# Tuning a minibinder against the spike base protein of Xanthobacteraceae

The target was a spike base protein of the RCAP_Rcc01079 family from Xanthobacteraceae, possibly a single domain of it.

Target sequence: MDPYVSEADTSAHLGRKARNVTPSGADVDLDPIPKTVLCTTDGTLAYVPVDNADGEVVSLVVSAGYVALHRPRRIKSTTTCIVWTVE

Starting minibinder: MSRHERKRRIKRLFREHRDELLAMLEEAERRGDVEALGFAFTLRGVAAGKPDYDSPEYVANFGAKLLRKLEENGFSSDALEELRRILEAN

Predicted complex (target, then binder):
């Protein structure tokens, strides 16, 4: 039994679901838009935040365990780390 | 070619040409490609056989990304031609 089922679920709350959204050959548009993403390996993380234009990409060199500081709407195909949503 | 055989060939290529591929990524980063250092971390992980990087699908997808990254930065080599041949084999 989930004791938190009746609470408001905002982007400030821990996620309830994770999906592997690691890109293969193309950008991955995220629907629904997650609270954030978690990187489980080192590598490059490249994403477009929810309010950024398509060309306004945040590109980072990350270590395993990194959690993005923005709500991403798109994971760019140049991402090499393994990426899971926090939803 | 099976997806496991493709993985093995890509990993062997990465091990055999590791320093050359890393030098290309380092030069790309020096020229302004900020993503190249992360590619270098992933290359080392795949070449070493780290479990997180070791699925056949991940290795092939990373190989394709690496080839594109390096070619977009203007590099060519026998190693990159061989990578292309491995990725294009069905």
């Amino acid at each position: 039994m989930d004791p938190y089922v009746s609470e408001a679920d905002t982007s400030a709350h821990l996620g309830r679901k994770a999906r592997n959204v690691t890109p293969s050959g193309a950008d991955v548009d995220l629907d629904p838009i997650p609270k954030t993403v978690l990187c489980t390996t080192d590598g490059t993380l490249a994403y477009v935040p929810v309010d950024n234009a398509d060309g306004e990409v945040v590109s980072l060199v990350v270590s395993a365990g990194y959690v993005a500081l923005h709500r991403p709407r798109r994971i760019k195909s140049t991402t090499t780390c393994i990426v899971w949503t926090v939803e | 070619m099976s997806r496991h055989e493709r993985k093995r060939r890509i990993k062997r290529l990465f091990r055999e040409h590791r320093d050359e591929l890393l030098a290309m990524l380092e030069e790309a980063e020096r020229r302004g490609d900020v993503e190249a250092l992360g590619f270098a971390f992933t290359l080392r992980g795949v070449a070493a056989g780290k479990p997180d990087y070791d699925s056949p699908e991940y290795v092939a997808n990373f190989g394709a990304k690496l080839l594109r990254k390096l070619e977009e930065n203007g590099f060519s080599s026998d190693a990159l031609e061989e990578l292309r041949r491995i990725l294009e084999a069905n």

All structures and effects described here were computed, and none was measured by experiment.

## Y53S

Y53S was predicted to be very damaging. The binder's Tyr53, in a loop, had rested against target Thr41 and hydrogen-bonded to the backbone of target Asp42. Serine has a hydroxyl but far less reach, and the model could not place this variant reliably. The starting design remained the running best.

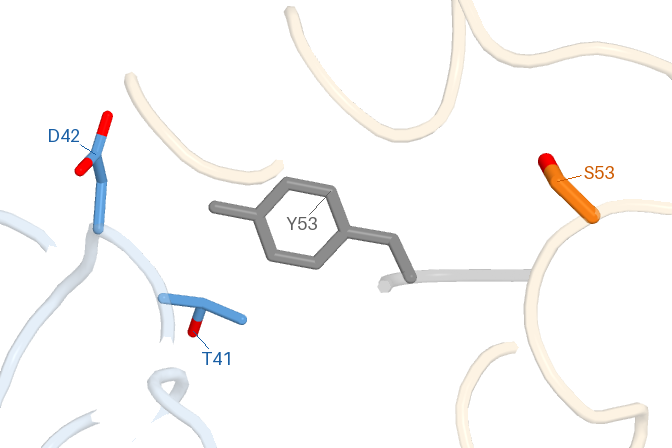
Y53S overlaid on the earlier pose, with the old side chain gray, the new one orange, and target Thr41 and Asp42 blue. In every panel, a dashed line is a polar contact in that particular model; a bond that most other predictions lack is treated as absent in the text.

## F62L and K65R

Together, F62L and K65R made the binder much less likely to bind, by the model. In its third helix, Phe62 had lain against target Thr80, while Lys65 had hydrogen-bonded to the backbone of target Pro23, Ser77 and Thr79. Leucine lacks the flat ring, and arginine spreads its charge over a broader group. Either could have caused the uncertain placement that followed.

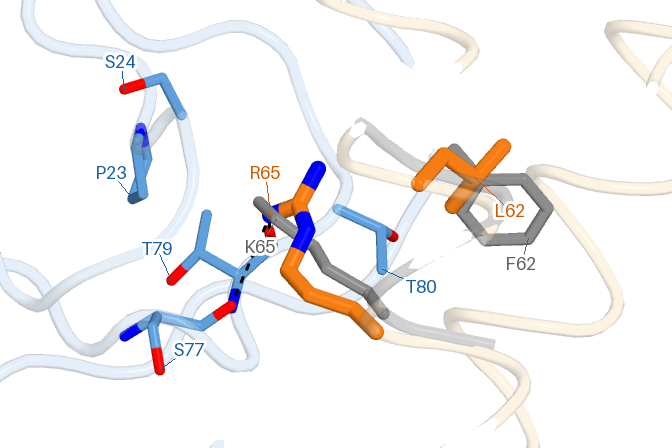
F62L and K65R with target Pro23, Ser24, Ser77, Thr79 and Thr80.

## F39T and D52H

The pair F39T and D52H was expected to reduce affinity sharply. The binder's Phe39, in the second helix, had covered target Thr78 and Thr80, and its loop residue Asp52 had touched target Thr41. No dependable complex emerged. A small threonine probably covered less surface, but the swap of acid for histidine may also have mattered.

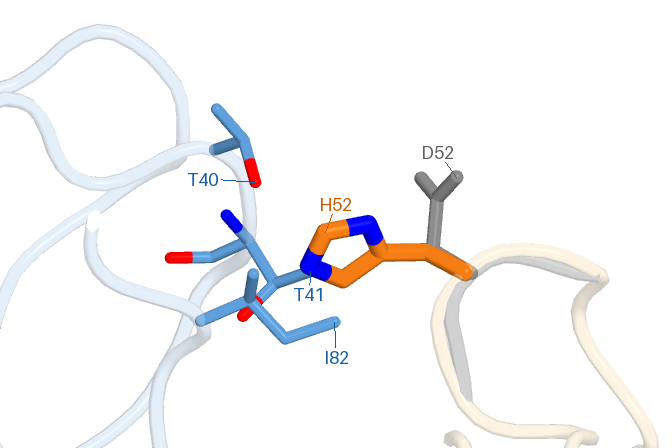
D52H overlaid on the earlier pose, near target Thr40, Thr41 and Ile82.

## K65Y

On its own, K65Y was predicted to destabilize the complex severely. The amino group of the binder's Lys65 can donate three hydrogen bonds, which suited the backbone of target Pro23, Ser77 and Thr79. Tyrosine offers one hydroxyl on a rigid ring, which plausibly explains why the model found no convincing arrangement.

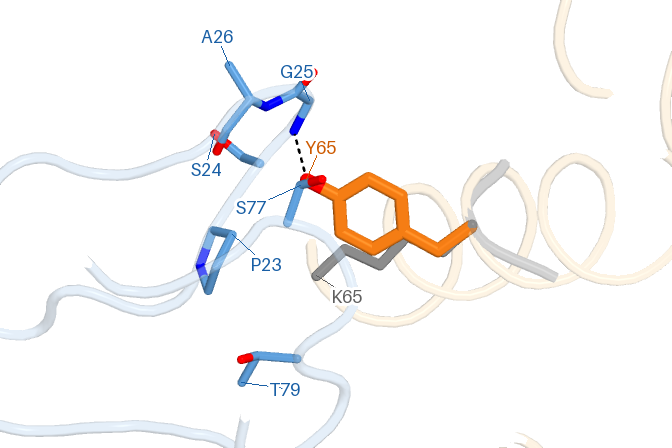
K65Y with target Pro23, Ser24, Gly25, Ala26, Ser77 and Thr79.

## E35T and F39Q

A large loss of affinity was expected from E35T with F39Q. The binder's Glu35, in the second helix, had lain against target Thr44, Ser59 and Thr78, forming a backbone hydrogen bond with the first and further hydrogen bonds with the other two. This variant removed both its carboxylate and the ring at position 39, and the binding mode became uncertain.

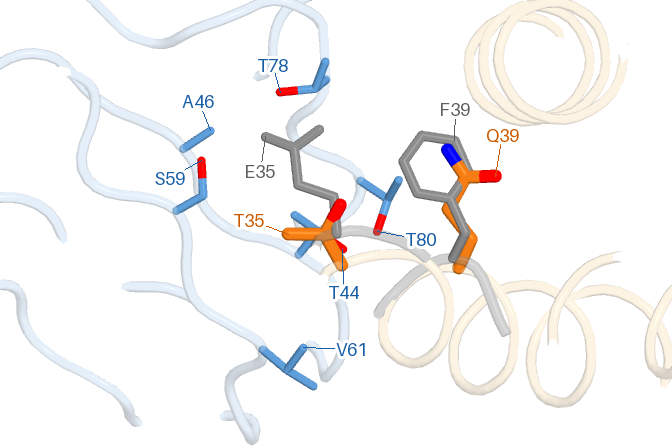
E35T and F39Q with target Thr44, Ala46, Ser59, Val61, Thr78 and Thr80.

## E35N

By the model, E35N left the binder far less likely to bind. Its Asn35 kept the backbone hydrogen bond and packing with target Thr44 but lost Ser59 and Thr78. This single change suggested that glutamate's length and carboxylate mattered, since the shorter, neutral amide engaged neither of those target hydroxyls.

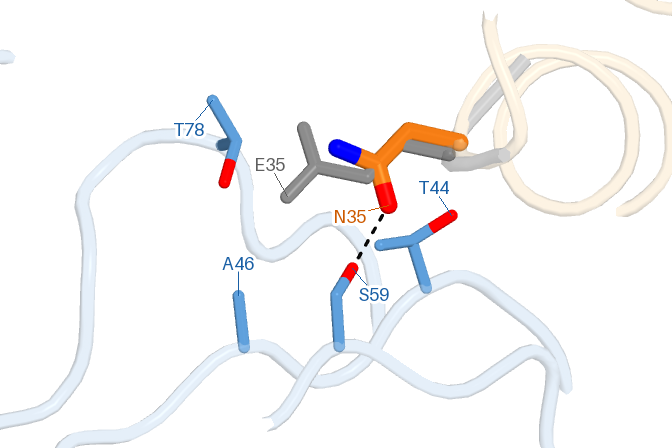
E35N with target Thr44, Ala46, Ser59 and Thr78.

## E35L, F62M and K65F

Combining E35L, F62M and K65F was predicted to be highly damaging. Nonpolar side chains at binder positions 35 and 65 could not reproduce the hydrogen bonds of glutamate and lysine, and methionine replaced the ring beside target Thr80. No trustworthy pose resulted, and the three effects could not be separated.

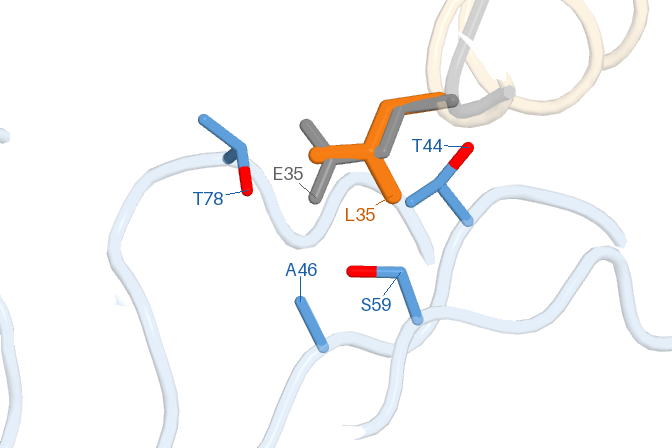
E35L overlaid on the earlier pose, near target Thr44, Ala46, Ser59 and Thr78.

## E35D and Y58F

E35D with Y58F was expected to reduce affinity. The binder's shorter Asp35 retained target Thr44 and the hydrogen bond to Ser59 but lost Thr78. In the third helix, Phe58 still rested on target Ile82 but, lacking tyrosine's hydroxyl, gave up a hydrogen bond to the backbone of Thr80. Either loss could have contributed, and the starting design was still the running best.

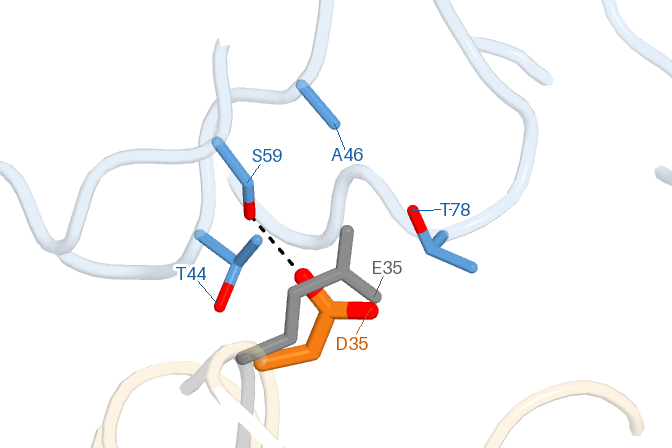
E35D with target Thr44, Ala46, Ser59 and Thr78.

## L37R and Y53S

L37R together with Y53S was predicted to be advantageous, and this variant became the running best. The binder's Leu37, in the second helix, had packed against target Val61, which Arg37 only grazed. Ser53 lost the hydrogen bond to target Asp42, and both it and Asp52 kept only faint contact with target Thr41. However, binder Thr42 gained a hydrogen bond to the backbone of target Asp42, and Lys65 now leaned on target Ser24.

Y53S alone had been predicted to be very damaging, so its effect depended on position 37. The binder may have settled slightly differently, but the contacts did not explain why.

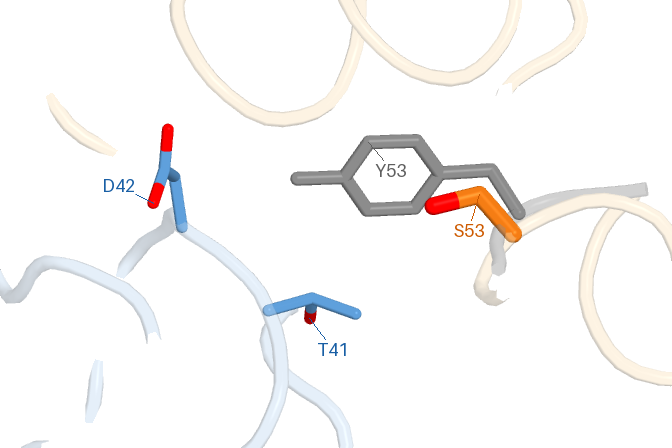
Y53S with target Thr41 and Asp42.

## S53K

The model made the S53K variant less likely to bind. Where the binder's Ser53 had only brushed target Thr41, Lys53 formed a salt bridge with target Asp42, and Asp52 regained its packing on Thr41. Yet binder Thr42 lost its hydrogen bond to the Asp42 backbone, and the probably exposed charge pair seemed a poor exchange. Ser53 stayed.

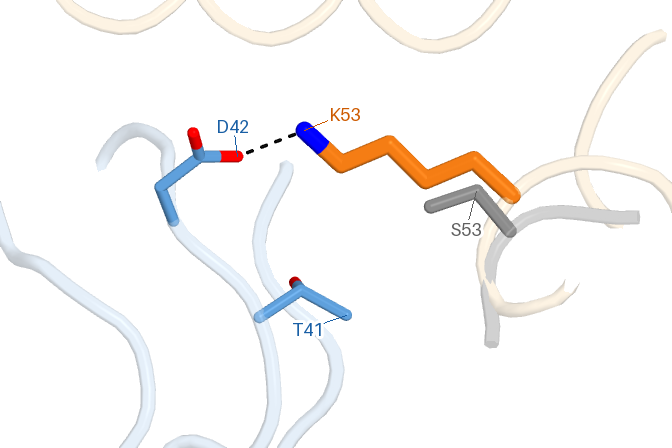
S53K with target Thr41 and Asp42.

## F62M

Strong destabilization of the complex was predicted for F62M. Unlike the binder's Phe62 on target Thr80, Met62 made no lasting contact, and the binder shifted position. Although also hydrophobic, the flexible chain apparently could not replace a rigid ring.

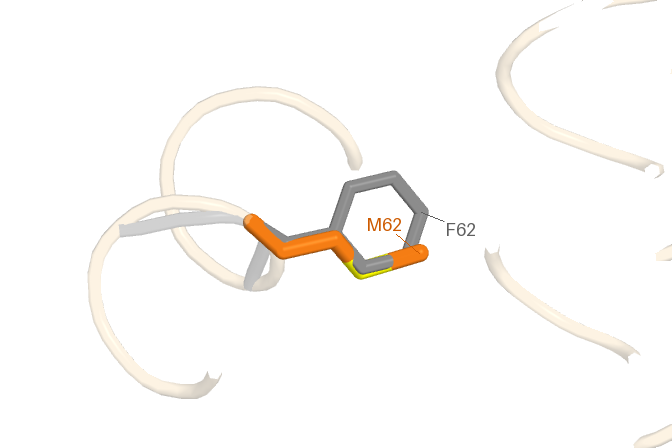
F62M, with the old binder overlaid on the new pose and no target residue close enough to be drawn.

## D52E

D52E was expected to enhance affinity and was carried into the running best. The binder's Asp52 had only skimmed target Thr40, Thr41 and Ile82, whereas Glu52, one methylene longer, packed against Thr41. Binder Lys50 also gained a salt bridge with target Asp42. The extra reach may have seated the loop better without altering its charge.

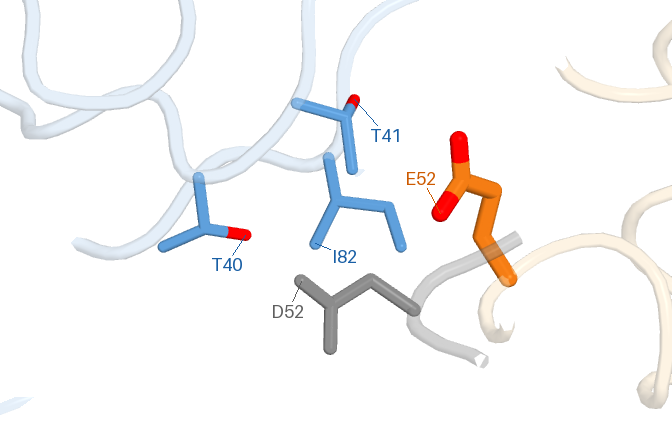
D52E with target Thr40, Thr41 and Ile82.

## F62Y

F62Y was predicted to be damaging. The binder's Tyr62 still packed on target Thr80, but its hydroxyl added no hydrogen bond to the target, and the salt bridge between binder Lys50 and target Asp42 disappeared. Keeping a ring seemed less costly than introducing methionine, though phenylalanine remained preferable.

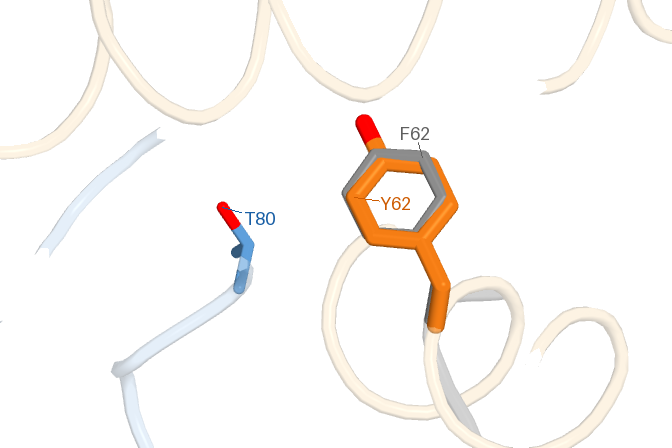
F62Y with target Thr80.

## E35R and K65R

With E35R and K65R, binding became far less likely, by the model. Arginine reversed the charge at binder position 35, which had faced the hydroxyls of target Ser59 and Thr78. At position 65 it put a bulkier group where lysine had met the target backbone. The variant could not be docked with confidence, and neither change could be singled out.

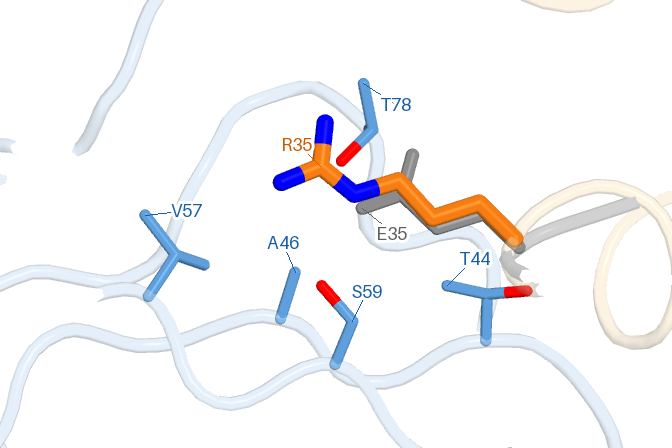
E35R overlaid on the earlier pose, near target Thr44, Ala46, Val57, Ser59 and Thr78.

## E35D and K69M

E35D paired with K69M was expected to reduce affinity greatly. This time the binder's Asp35 hydrogen-bonded to both target Ser59 and Thr78 but lost Thr44. In the third helix, Met69 gave up lysine's faint contact with target Thr78, and binder Thr42 lost its bond to the backbone of target Asp42. Although never tried alone, aspartate twice appeared too short to hold all three of glutamate's partners.

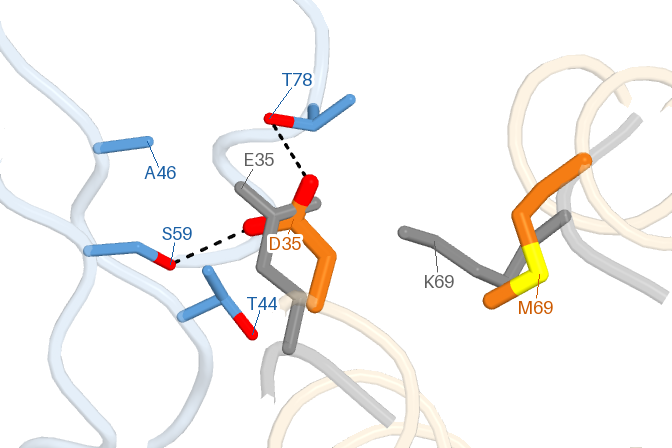
E35D and K69M with target Thr44, Ala46, Ser59 and Thr78.

## R37Y

The complex was predicted to be greatly destabilized by R37Y. The binder's Arg37 had only lightly touched target Val61, yet tyrosine left the model without a reliable pose. So slight a contact did not explain the loss, though a rigid ring may have fitted poorly where nonaromatic chains could adapt.

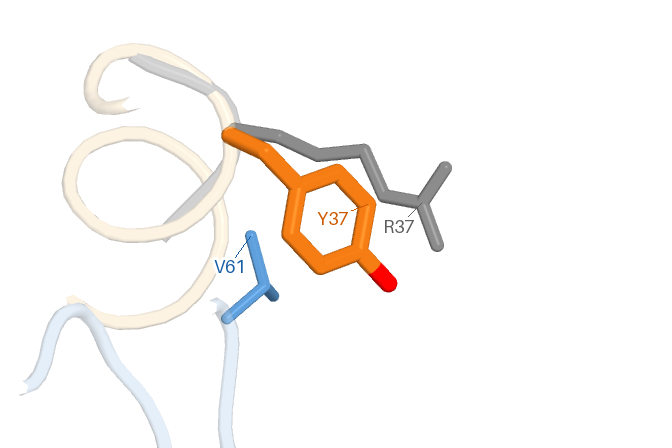
R37Y overlaid on the earlier pose, near target Val61.

## T42N, E52M and Y58W

The combination of T42N, E52M and Y58W was predicted to be severely damaging. In the second helix, the binder's Thr42 had linked target Thr80 and the Asp42 backbone through hydrogen bonds. Glu52 had rested on target Thr41, and Tyr58 had engaged target Thr80 and Ile82. The changes removed two hydroxyls and a charge and enlarged a ring, leaving no credible placement and no single identifiable cause.

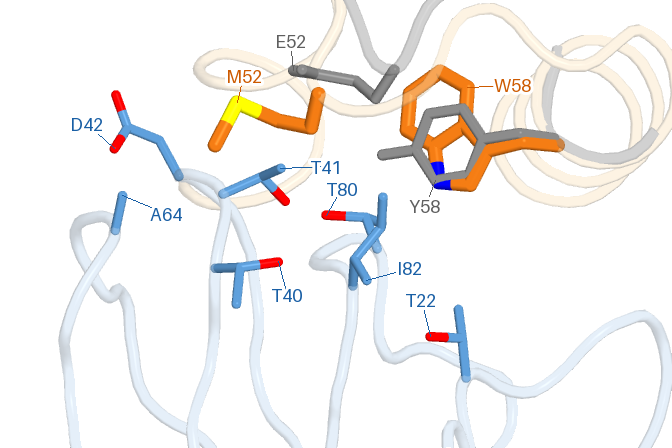
Y58W and E52M overlaid on the earlier pose, near target Thr22, Thr40, Thr41, Asp42, Ala64, Thr80 and Ile82.

## K7R, F39Y and F41S

K7R, F39Y and F41S were together predicted to stabilize the complex, giving a new running best. The binder's Tyr39 kept phenylalanine's packing on target Thr44, Thr78 and Thr80. It gained a hydrogen bond to the Thr78 backbone, while a backbone bond to Thr44 was lost. In the same helix, Ser41 retained Phe41's contact with target Asp42 but not with Val61, and Glu35 stopped packing on target Thr78 while still hydrogen-bonding to it.

Binder position 7, in the first helix, made no persistent contact as either residue. The tyrosine hydroxyl was a plausible source of the gain, but no variant isolated it.

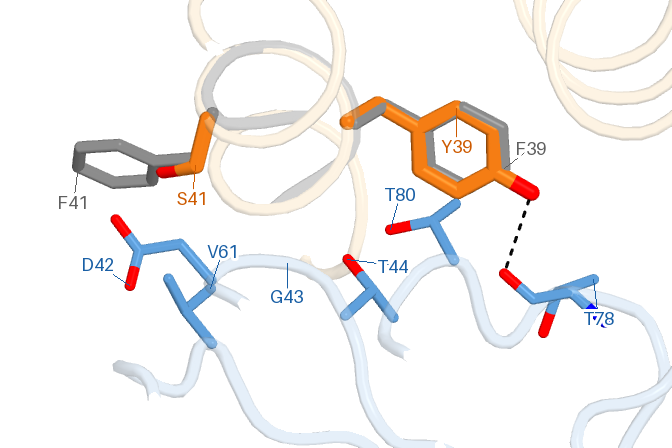
F39Y and F41S with target Asp42, Gly43, Thr44, Val61, Thr78 and Thr80.

## R37M

R37M was predicted to be tolerated, with about the same standing as the running best. The binder's Arg37 by now packed on target Val61, whereas Met37 only brushed it. Neither a positive charge nor close packing seemed essential here in this background. Arg37 was retained.

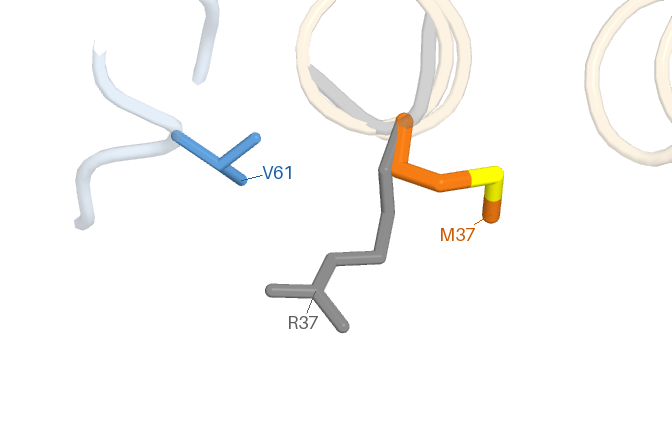
R37M with target Val61.

## The final design

The best design overall carried K7R, L37R, F39Y, F41S, D52E and Y53S. It was predicted to be far better than the start, with a confidently modelled interface.

Final sequence: MSRHERRRRIKRLFREHRDELLAMLEEAERRGDVEARGYASTLRGVAAGKPESDSPEYVANFGAKLLRKLEENGFSSDALEELRRILEAN

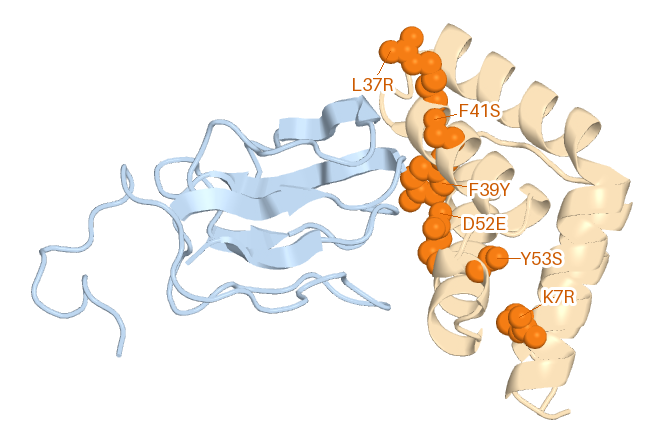
The final complex, with the target pale blue, the binder pale orange, and side chains that differ from the start as orange spheres.

## What this target wants from a binder

The predictions favored precise hydrogen bonding to a threonine-rich surface, supported by aromatic packing. Binder position 35 wanted glutamate to span target Thr44, Ser59 and Thr78. Position 65 wanted lysine for the backbone of target Pro23, Ser77 and Thr79, and position 62 wanted phenylalanine against target Thr80. Every variant that replaced one of these fared worse.

The favored design also placed binder Tyr39 across target Thr44, Thr78 and Thr80, binder Thr42 between target Asp42 and Thr80, and binder Tyr58 against target Thr80 and Ile82, although these positions were only changed in combinations. At position 52, glutamate was preferred to aspartate for reaching target Thr41. Position 37 accepted flexible arginine or methionine, and Ser53 was favorable only once Leu37 had been replaced.

The predictions argued against shortening Glu35, removing the ring of Phe62 or adding a hydroxyl to it, and placing tyrosine at position 37 or 65. They also disfavored lysine at position 53, where a new salt bridge came at the expense of a hydrogen bond to the target backbone.